# Mutating a nanobody against 6-carboxy-5,6,7,8-tetrahydropterin synthase

Target, the synthase from Aliidongia (possibly one domain of it): MAYDIEITKEFRFDAAHCLPNMPDGHMYRRLHGHSFRVEVSLDGAPDPKLGWIADFSEVDRVLAGLAAELDHTTLNEIPGLENPTLEVIGTWIFERAAERLSGVVRVTIHRDSIGERCTIRRRGA

Starting binder, a nanobody (VHH): QVQLQESGGGLVQAGGSLRLSCAASGITGSIPGMAWYRQTPGKQRERIAIITKDGYITYVDSVKGRFTISRDDAKNTMYLQMNSLIPEDTAVYYCNLVLGESGDFERFWGRGTQVTVSS

A model of the two together, with the target as the first chain:
């Protein structure tokens, strides 16, 4: 019996950002803060002995480090996040997570207070 | 309560070296991230290096190759080895520490230590 299996761990961070490419006077050019919730999903075959795709404690340690890079920052000041739309932030997170964890297939980033989300997934492998 | 103590700042001639330390006390639990920031007059504070508990390290380009961040989790202490110093490195250097777990992080700041690089 064949199954596709995906596990997900969540982290959160609070940060400020602005969108500098908007026209002068646009509200998004002003610096403003958000709480972000991020889901990172991994796929793979469970280890035949341990029964898991990844050790959740290791995943949590990696994601806590990622959160520490972002939390209570102005995102625009982080290299690669100079224009920090949800798409850009989500992609940045995907790439950093994939450097540190095997099997990263999906990142979803949410702005909790305004009900927005963006899902980043790798195009066909 | 969490307290951060920076040390190692001072006056040094260009080309010289300094080692900054940040000792943390009152820690209960994990420290996912530790960082050094610096601030020159009239500018916003800039994160120049971060080291995560899983050992991931990032530097800004202006210090890459000259500065080395490290941490000693047994002592809850972070270090910044600063080599080949130039006058542009003159700033107040701040220790920053992230405590807690995902969804409940808290950041703490030191009082800062002055580094002055003379030509």
């Amino acid at each position: 019996m064949a199954y596709d299996i995906e596990i997900t761990k969540e982290f959160r961070f609070d940060a400020a950002h602005c969108l500098p490419n908007m026209p002068d006077g646009h509200m998004y050019r002003r610096l403003h803060g958000h709480s972000f919730r991020v889901e990172v999903s991994l796929d793979g075959a469970p280890d035949p002995k341990l029964g898991w795709i990844a050790d959740f404690s290791e995943v949590d340690r990696v994601l806590a480090g990622l959160a520490a890079e972002l939390d209570h920052t102005t995102l625009n000041e982080i290299p690669g996040l100079e224009n920090p739309t949800l798409e850009v932030i989500g992609t940045w997170i995907f790439e950093r997570a994939a450097e540190r964890l095997s099997g990263v297939v999906r990142v979803t980033i949410h702005r909790d207070s305004i009900g927005e989300r963006c899902t980043i997934r790798r195009r066909g492998a | 309560q969490v307290q951060l103590q920076e040390s190692g700042g001072g006056l040094v001639q260009a080309g010289g070296s300094l080692r900054l330390s940040c000792a943390a006390s009152g820690i209960t639990g994990s420290i996912p991230g530790m960082a050094w920031y610096r601030q020159t007059p009239g500018k916003q504070r800039e994160r120049i290096a971060i080291i995560t508990k899983d050992g991931y390290i990032t530097y800004v380009d202006s210090v890459k190759g000259r500065f080395t961040i490290s941490r000693d989790d047994a002592k809850n202490t972070m270090y910044l080895q600063m080599n080949s110093l130039i006058p542009e490195d003159t700033a107040v250097y701040y220790c920053n520490l992230v405590l807690g777990e995902s969804g409940d992080f808290e950041r703490f700041w030191g009082r800062g230590t002055q580094v002055t690089v003379s030509s």

The site comprised a helical stretch of the target from D60 to E69, the following loop at D71 and H72, a strand from E10 to R12, and helical residues around E99 and R100. Numbering is sequential along each chain and follows no antibody scheme. All structures and binding outcomes here are computational predictions, and none came from an assay.

Each candidate was made from the best design so far, the incumbent, and compared with it. Mutations are always in the binder, and target residues are identified as such.

## 1. G103Q

G103, in CDR3, only grazed target R12. The predicted consequence of G103Q for complex formation was a loss. The candidate could not be placed reliably on the target, perhaps because a long side chain was hard to accommodate beside the strand. The starting design remained the incumbent.

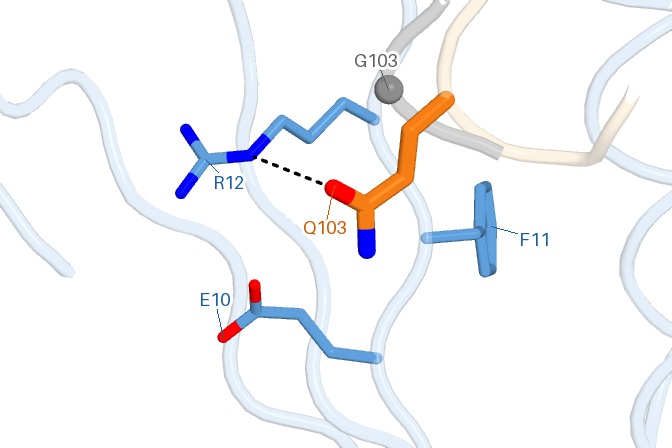
G103Q is shown near target E10, F11 and R12, with the old side chain in gray, the new one in orange and target residues in blue. In every panel, a dashed line is a polar contact in that particular model; a bond that most other predictions lack is treated as absent in the text.

## 2. T58Q, F105I and R107Y

T58, in CDR2, brushed target E69. In CDR3, F105 rested against target A64 and A67, while R107 hydrogen-bonded to the backbone of target A68 and D71 and lay against H72. Predicted binding was judged worse than the incumbent's. No dependable complex emerged, and the mutations were dropped. Losing the arginine's hydrogen bonds was one possible cause.

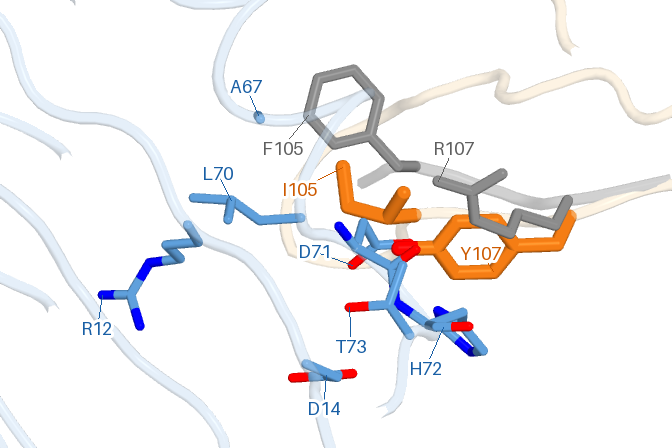
F105I and R107Y are overlaid on the incumbent's pose near target A67, D71 and H72.

## 3. I50T, S102L and F105W

I50, in CDR2, lay against target E69, and F105 against target A64 and A67. S102, in CDR3, hydrogen-bonded to the backbone of target E10 and R12 and contacted F11. This candidate performed worse than the incumbent in the predictions and was discarded. Its binding geometry was uncertain. Leucine lacks serine's hydroxyl and tryptophan needs extra room, but neither effect was isolated.

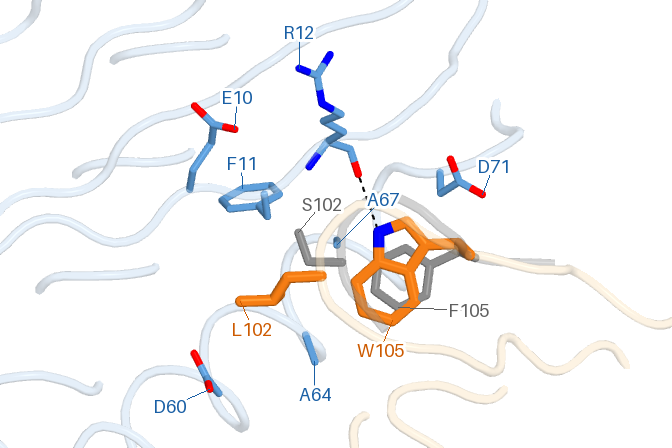
F105W and S102L are shown near target E10, F11, R12, A64 and A67.

## 4. I50L, D54V and R107G

I50 contacted target E69, and D54, also in CDR2, lightly touched target R61, V62 and R100. R107 reached target A68, D71 and H72. With these mutations, binding was expected to be poorer. No reliable pose was found, and none was kept. Removing both the acid near the target's arginines and the side chain that met its loop may have contributed.

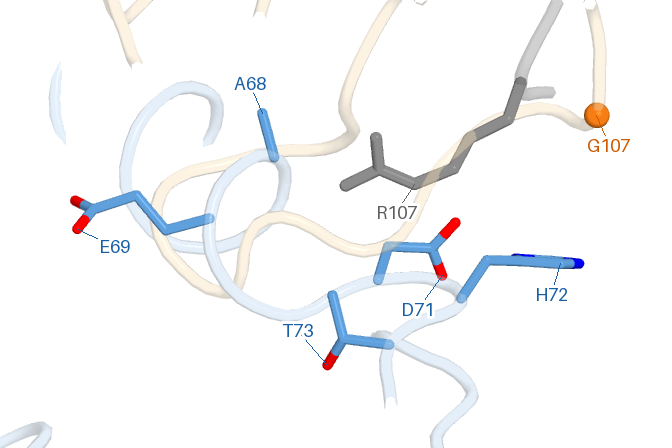
R107G is overlaid on the incumbent's pose near target A68, D71 and H72.

## 5. Y56E, S102Y and R107T

Y56, in CDR2, hydrogen-bonded to target E99 and lay against R100. S102 met the target's strand and R107 its loop. In the calculations, the combination appeared to compromise binding. It gave no trustworthy complex and was rejected. Three hydrogen-bonding residues had changed at once, and the new glutamate may also have been repelled by target E99.

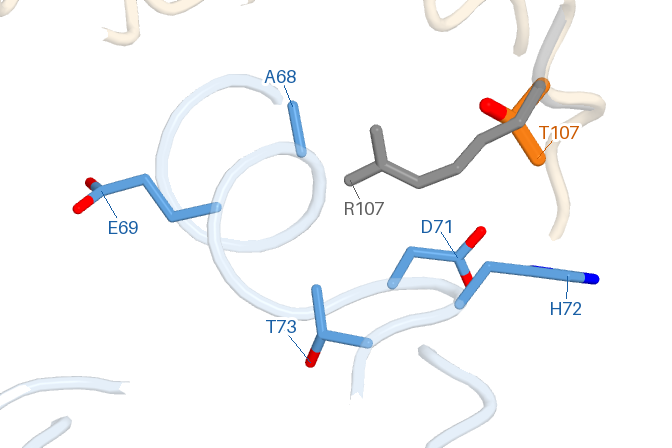
R107T is overlaid on the incumbent's pose near target A68, D71 and H72.

## 6. S102D

S102 contacted target F11 and hydrogen-bonded to the backbone of target E10 and R12. The modelled effect of S102D on complex formation was a loss. The pose was unresolved, and serine was retained. This single mutation suggested that a small, neutral side chain suited the position better than a carboxylate, which is costly to bury.

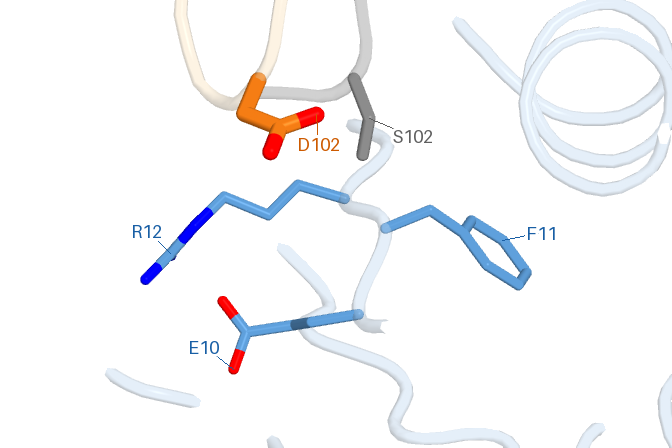
S102D is overlaid on the incumbent's pose near target E10, F11 and R12.

## 7. D54E, Y56W and R107Q

D54 skimmed target R61, V62 and R100, Y56 engaged target E99 and R100, and R107 bonded to the backbone of target A68 and D71. The candidate's computed binding was judged worse. It had no credible placement and was set aside. Each replacement preserved some of the original chemistry, so altered reach or shape may have mattered.

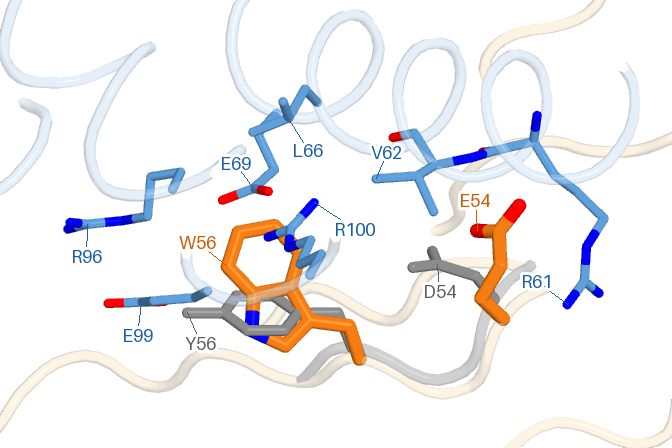
Y56W and D54E are overlaid on the incumbent's pose near target R61, V62, E99 and R100.

## 8. P32F, Y56R and S102G

P32, in CDR1, sat against target A64. Y56 hydrogen-bonded to target E99, and S102 to the backbone of the target's strand. This variant was predicted to perform worse than the incumbent and was not kept. No convincing complex formed in the model. Added bulk, a positive charge near target R100 or the missing serine hydroxyl could each have been responsible.

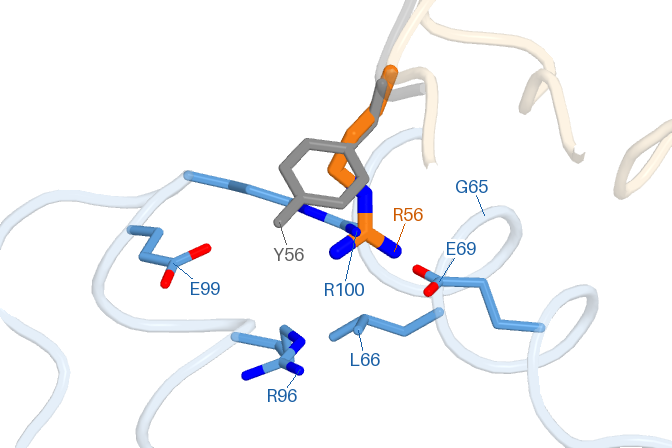
Y56R is overlaid on the incumbent's pose near target E69, R96, E99 and R100.

## 9. G103D

G103 made only marginal contact with target R12. With aspartate there, binding was predicted to be poorer. The pose was again unreliable, and the starting design stayed in place. Although aspartate could in principle pair with target R12, it may also have been repelled by target E10.

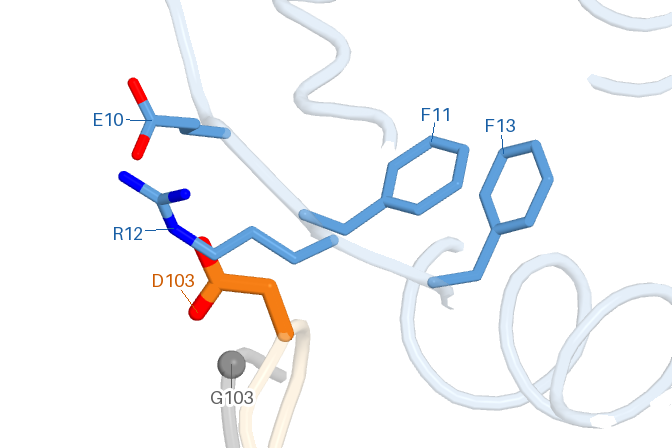
G103D is overlaid on the incumbent's pose near target E10, F11, R12 and F13.

## 10. K53V, E101T and G103T

K53, in CDR2, had no persistent target contact. In CDR3, E101 sat near the like charge of target D60, and G103 grazed target R12. According to the predictions, these mutations boosted binding greatly, and the candidate became the incumbent.

V53 now lay against target R61, T101 lightly touched target D60 and A64, and T103 rested on target E10 and F11. Binder Y37 gained contact and a backbone hydrogen bond with target H72, and binder R47 bonded to the backbone of target A68. Binder S102 lost its bond to target R12, and binder F105 left target A64.

Removing an acid near target D60 and a base near target R61 plausibly relieved repulsion, while the compact, neutral T103 may have fitted where glutamine and aspartate had not. No single mutation could be credited.

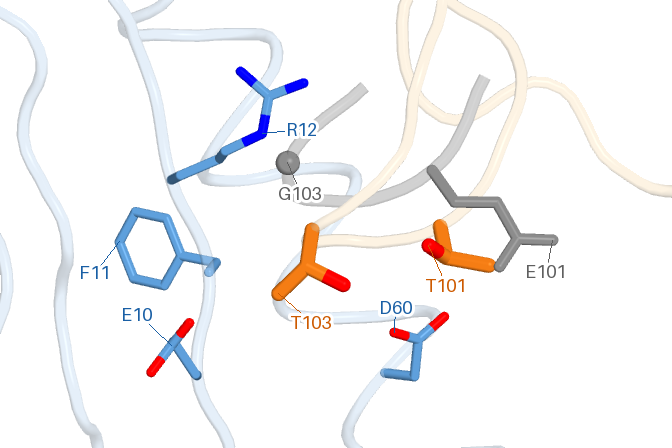
G103T and E101T are shown near target E10, F11, R12 and D60.

## 11. G33V

G33, in CDR1, made slight contact with target A68. The predicted consequence of G33V was a large loss. No reliable complex was obtained, and glycine stayed. A branched side chain may have crowded the target's helix or distorted the binder's loop.

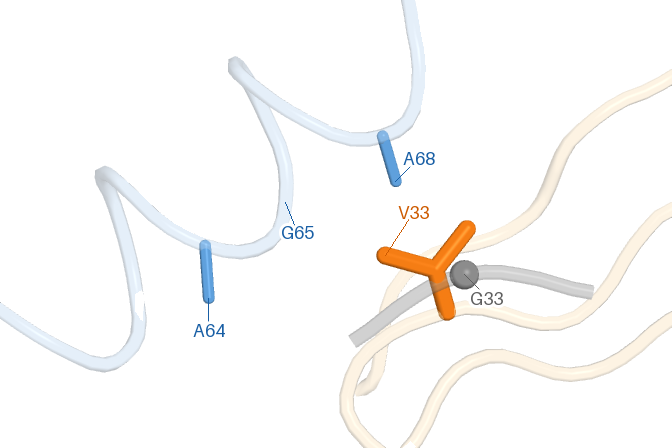
G33V is shown near target A64, G65 and A68.

## 12. V98T

V98, in CDR3, rested against target A68. Predicted binding of the V98T variant was judged about equivalent to the incumbent's. Threonine made the same contact, suggesting that the shared branched shape mattered more than polarity. The incumbent kept valine.

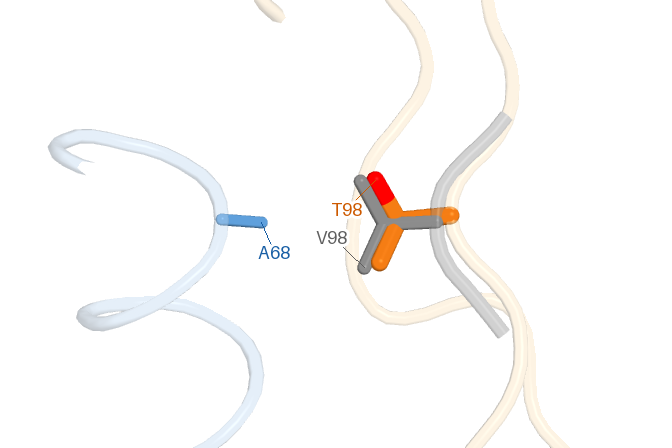
V98T is shown beside target A68.

## 13. R107H

In the incumbent, R107 formed a salt bridge with target D71, hydrogen-bonded to its backbone and lay against target H72. The R107H variant performed better in the predictions and became the incumbent.

H107 kept the backbone bond and the H72 contact, and exchanged the salt bridge for a hydrogen bond to target D71. Binder F105 regained target A64, while binder Y37 lost its interactions with target H72 and binder R47 its bond to target A68. A compact, hydrogen-bonding ring may have fitted this loop better than flexible arginine.

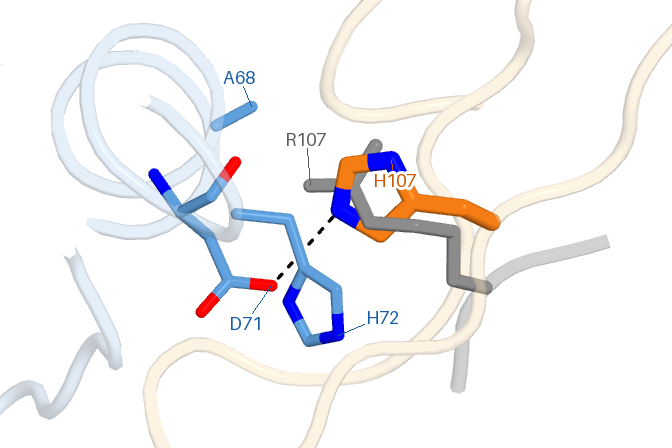
R107H is shown near target A68, D71 and H72.

## 14. I50M, T52N and T101E

In CDR2, I50 contacted target E69, and T52 lay against target G65 and E69. T101 brushed target A64. With these mutations, binding was expected to be much poorer. The candidate lacked a dependable pose and was discarded. It restored the acid near target D60 and replaced two branched residues facing the helix, either of which could have hurt.

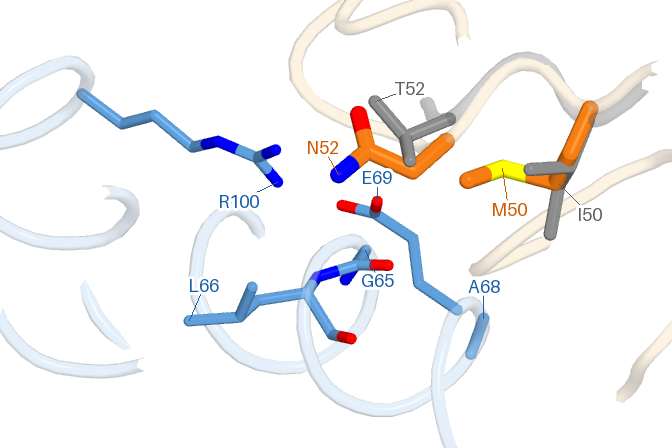
T52N and I50M are overlaid on the incumbent's pose near target G65, A68, E69 and R100.

## 15. Y56P

Y56 hydrogen-bonded to the backbone of target E99 and lay against R100. In the calculations, Y56P appeared to compromise binding, so tyrosine was retained.

P56 only skimmed target E69 and R100. Binder I50, T103 and F105 lost contact with target E69, R12 and A64, respectively. Binder R47 gained a bond to target A68, and binder S102 gained interactions with target D60 and L63. These apparently did not offset the loss of tyrosine's ring and hydroxyl.

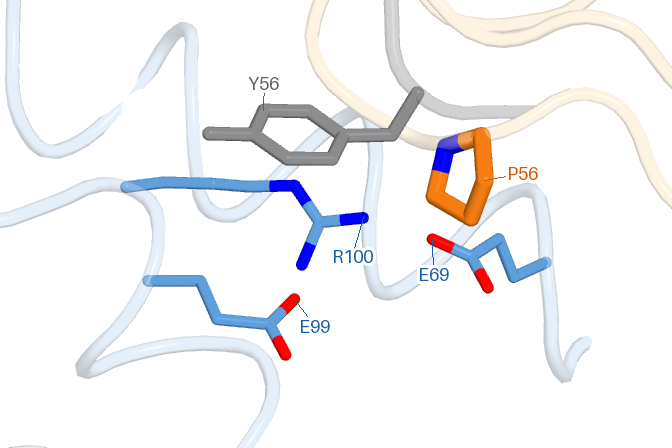
Y56P is shown near target E69, E99 and R100.

## 16. I31V, P32I and F105P

In CDR1, I31 had no lasting target contact and P32 met target A64. F105 lay across target A64, A67 and D71. The predicted effect on complex formation was a gain, and all three mutations entered the incumbent.

V31 still made no steady contact, I32 reached both target A64 and A68, and P105 kept only target D71. In CDR2, T52 gained a hydrogen bond to target R100, V53 met target A64 and D54 met target R61, while T58 left target P79. More aliphatic surface at position 32 and less bulk at 105 may have seated the helix more closely, though their contributions were not separated.

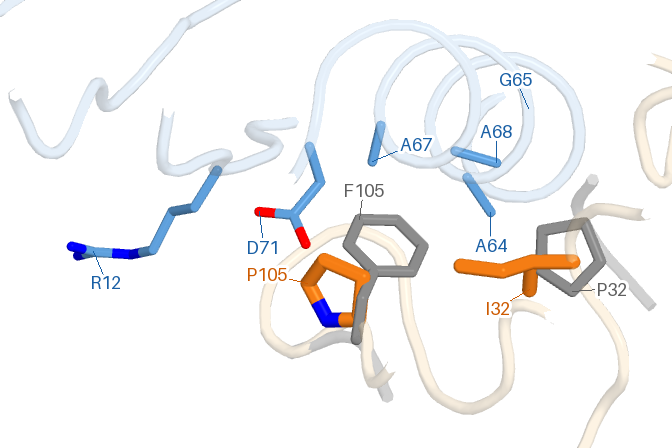
F105P and P32I are shown near target A64, A67, A68 and D71.

## 17. V53G, Y56Q and S102W

V53 contacted target R61 and A64 and made a backbone hydrogen bond to R61. Y56 lay against target E69, R96 and R100 and bonded to E99. S102 contacted target F11, L63 and A64, bonded to D60 and paired backbone to backbone with R12. The candidate was predicted to perform far worse than the incumbent and was rejected.

G53 had no steady contact, and Q56 kept only target R100. W102 spread across target K9, F11, D60, L63 and A64 and bonded to the backbone of E10 and R12, but lost the bond to D60. Binder T52 lost its bond to target R100 and binder D54 left target V62. Binder T58 gained a bond to target E69, and binder R71 no longer sat near the like charge of target R61. The weakened CDR2 contacts probably outweighed any benefit from tryptophan's wider footprint.

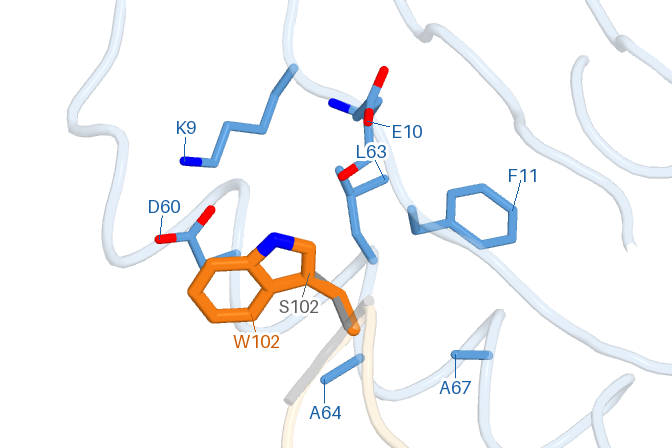
S102W is shown near target K9, E10, F11, D60, L63 and A64.

## Final design

The best design overall was candidate 16: QVQLQESGGGLVQAGGSLRLSCAASGITGSVIGMAWYRQTPGKQRERIAIITVDGYITYVDSVKGRFTISRDDAKNTMYLQMNSLIPEDTAVYYCNLVLGTSTDPEHFWGRGTQVTVSS

It carried I31V, P32I, K53V, E101T, G103T, F105P and R107H. Its interface was modelled with confidence, and its predicted binding was far better than that of the starting design.

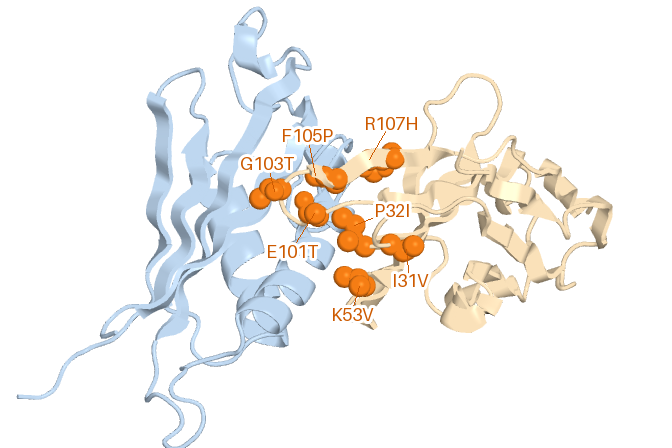
The whole final complex is shown with the target in pale blue, the binder in pale orange and side chains that differ from the start as orange spheres.

## What the predictions favored

Along the target's helix from R61 to E69, the predictions favored compact, mostly branched side chains: binder I32, I50, T52, V53 and V98, with threonine equally acceptable at 98. Binder R47 hydrogen-bonded to the backbone of target E69. Around target E99 and R100, the favored design offered the ring and hydroxyl of Y56 and a salt bridge from D54.

Beside the target's strand and D60, small, neutral hydroxyl residues were favored at binder positions 101 to 103. At target D71 and H72, histidine was preferred to arginine at binder position 107, with proline nearby at 105.

Single mutations argued against valine at binder position 33, proline at 56, aspartate at 102 or 103, and glutamine at 103. Every candidate that replaced Y56 or S102 had poorer predicted binding. Combined mutations suggested, less directly, avoiding an acid at 101 near target D60 and a base at 53 near target R61.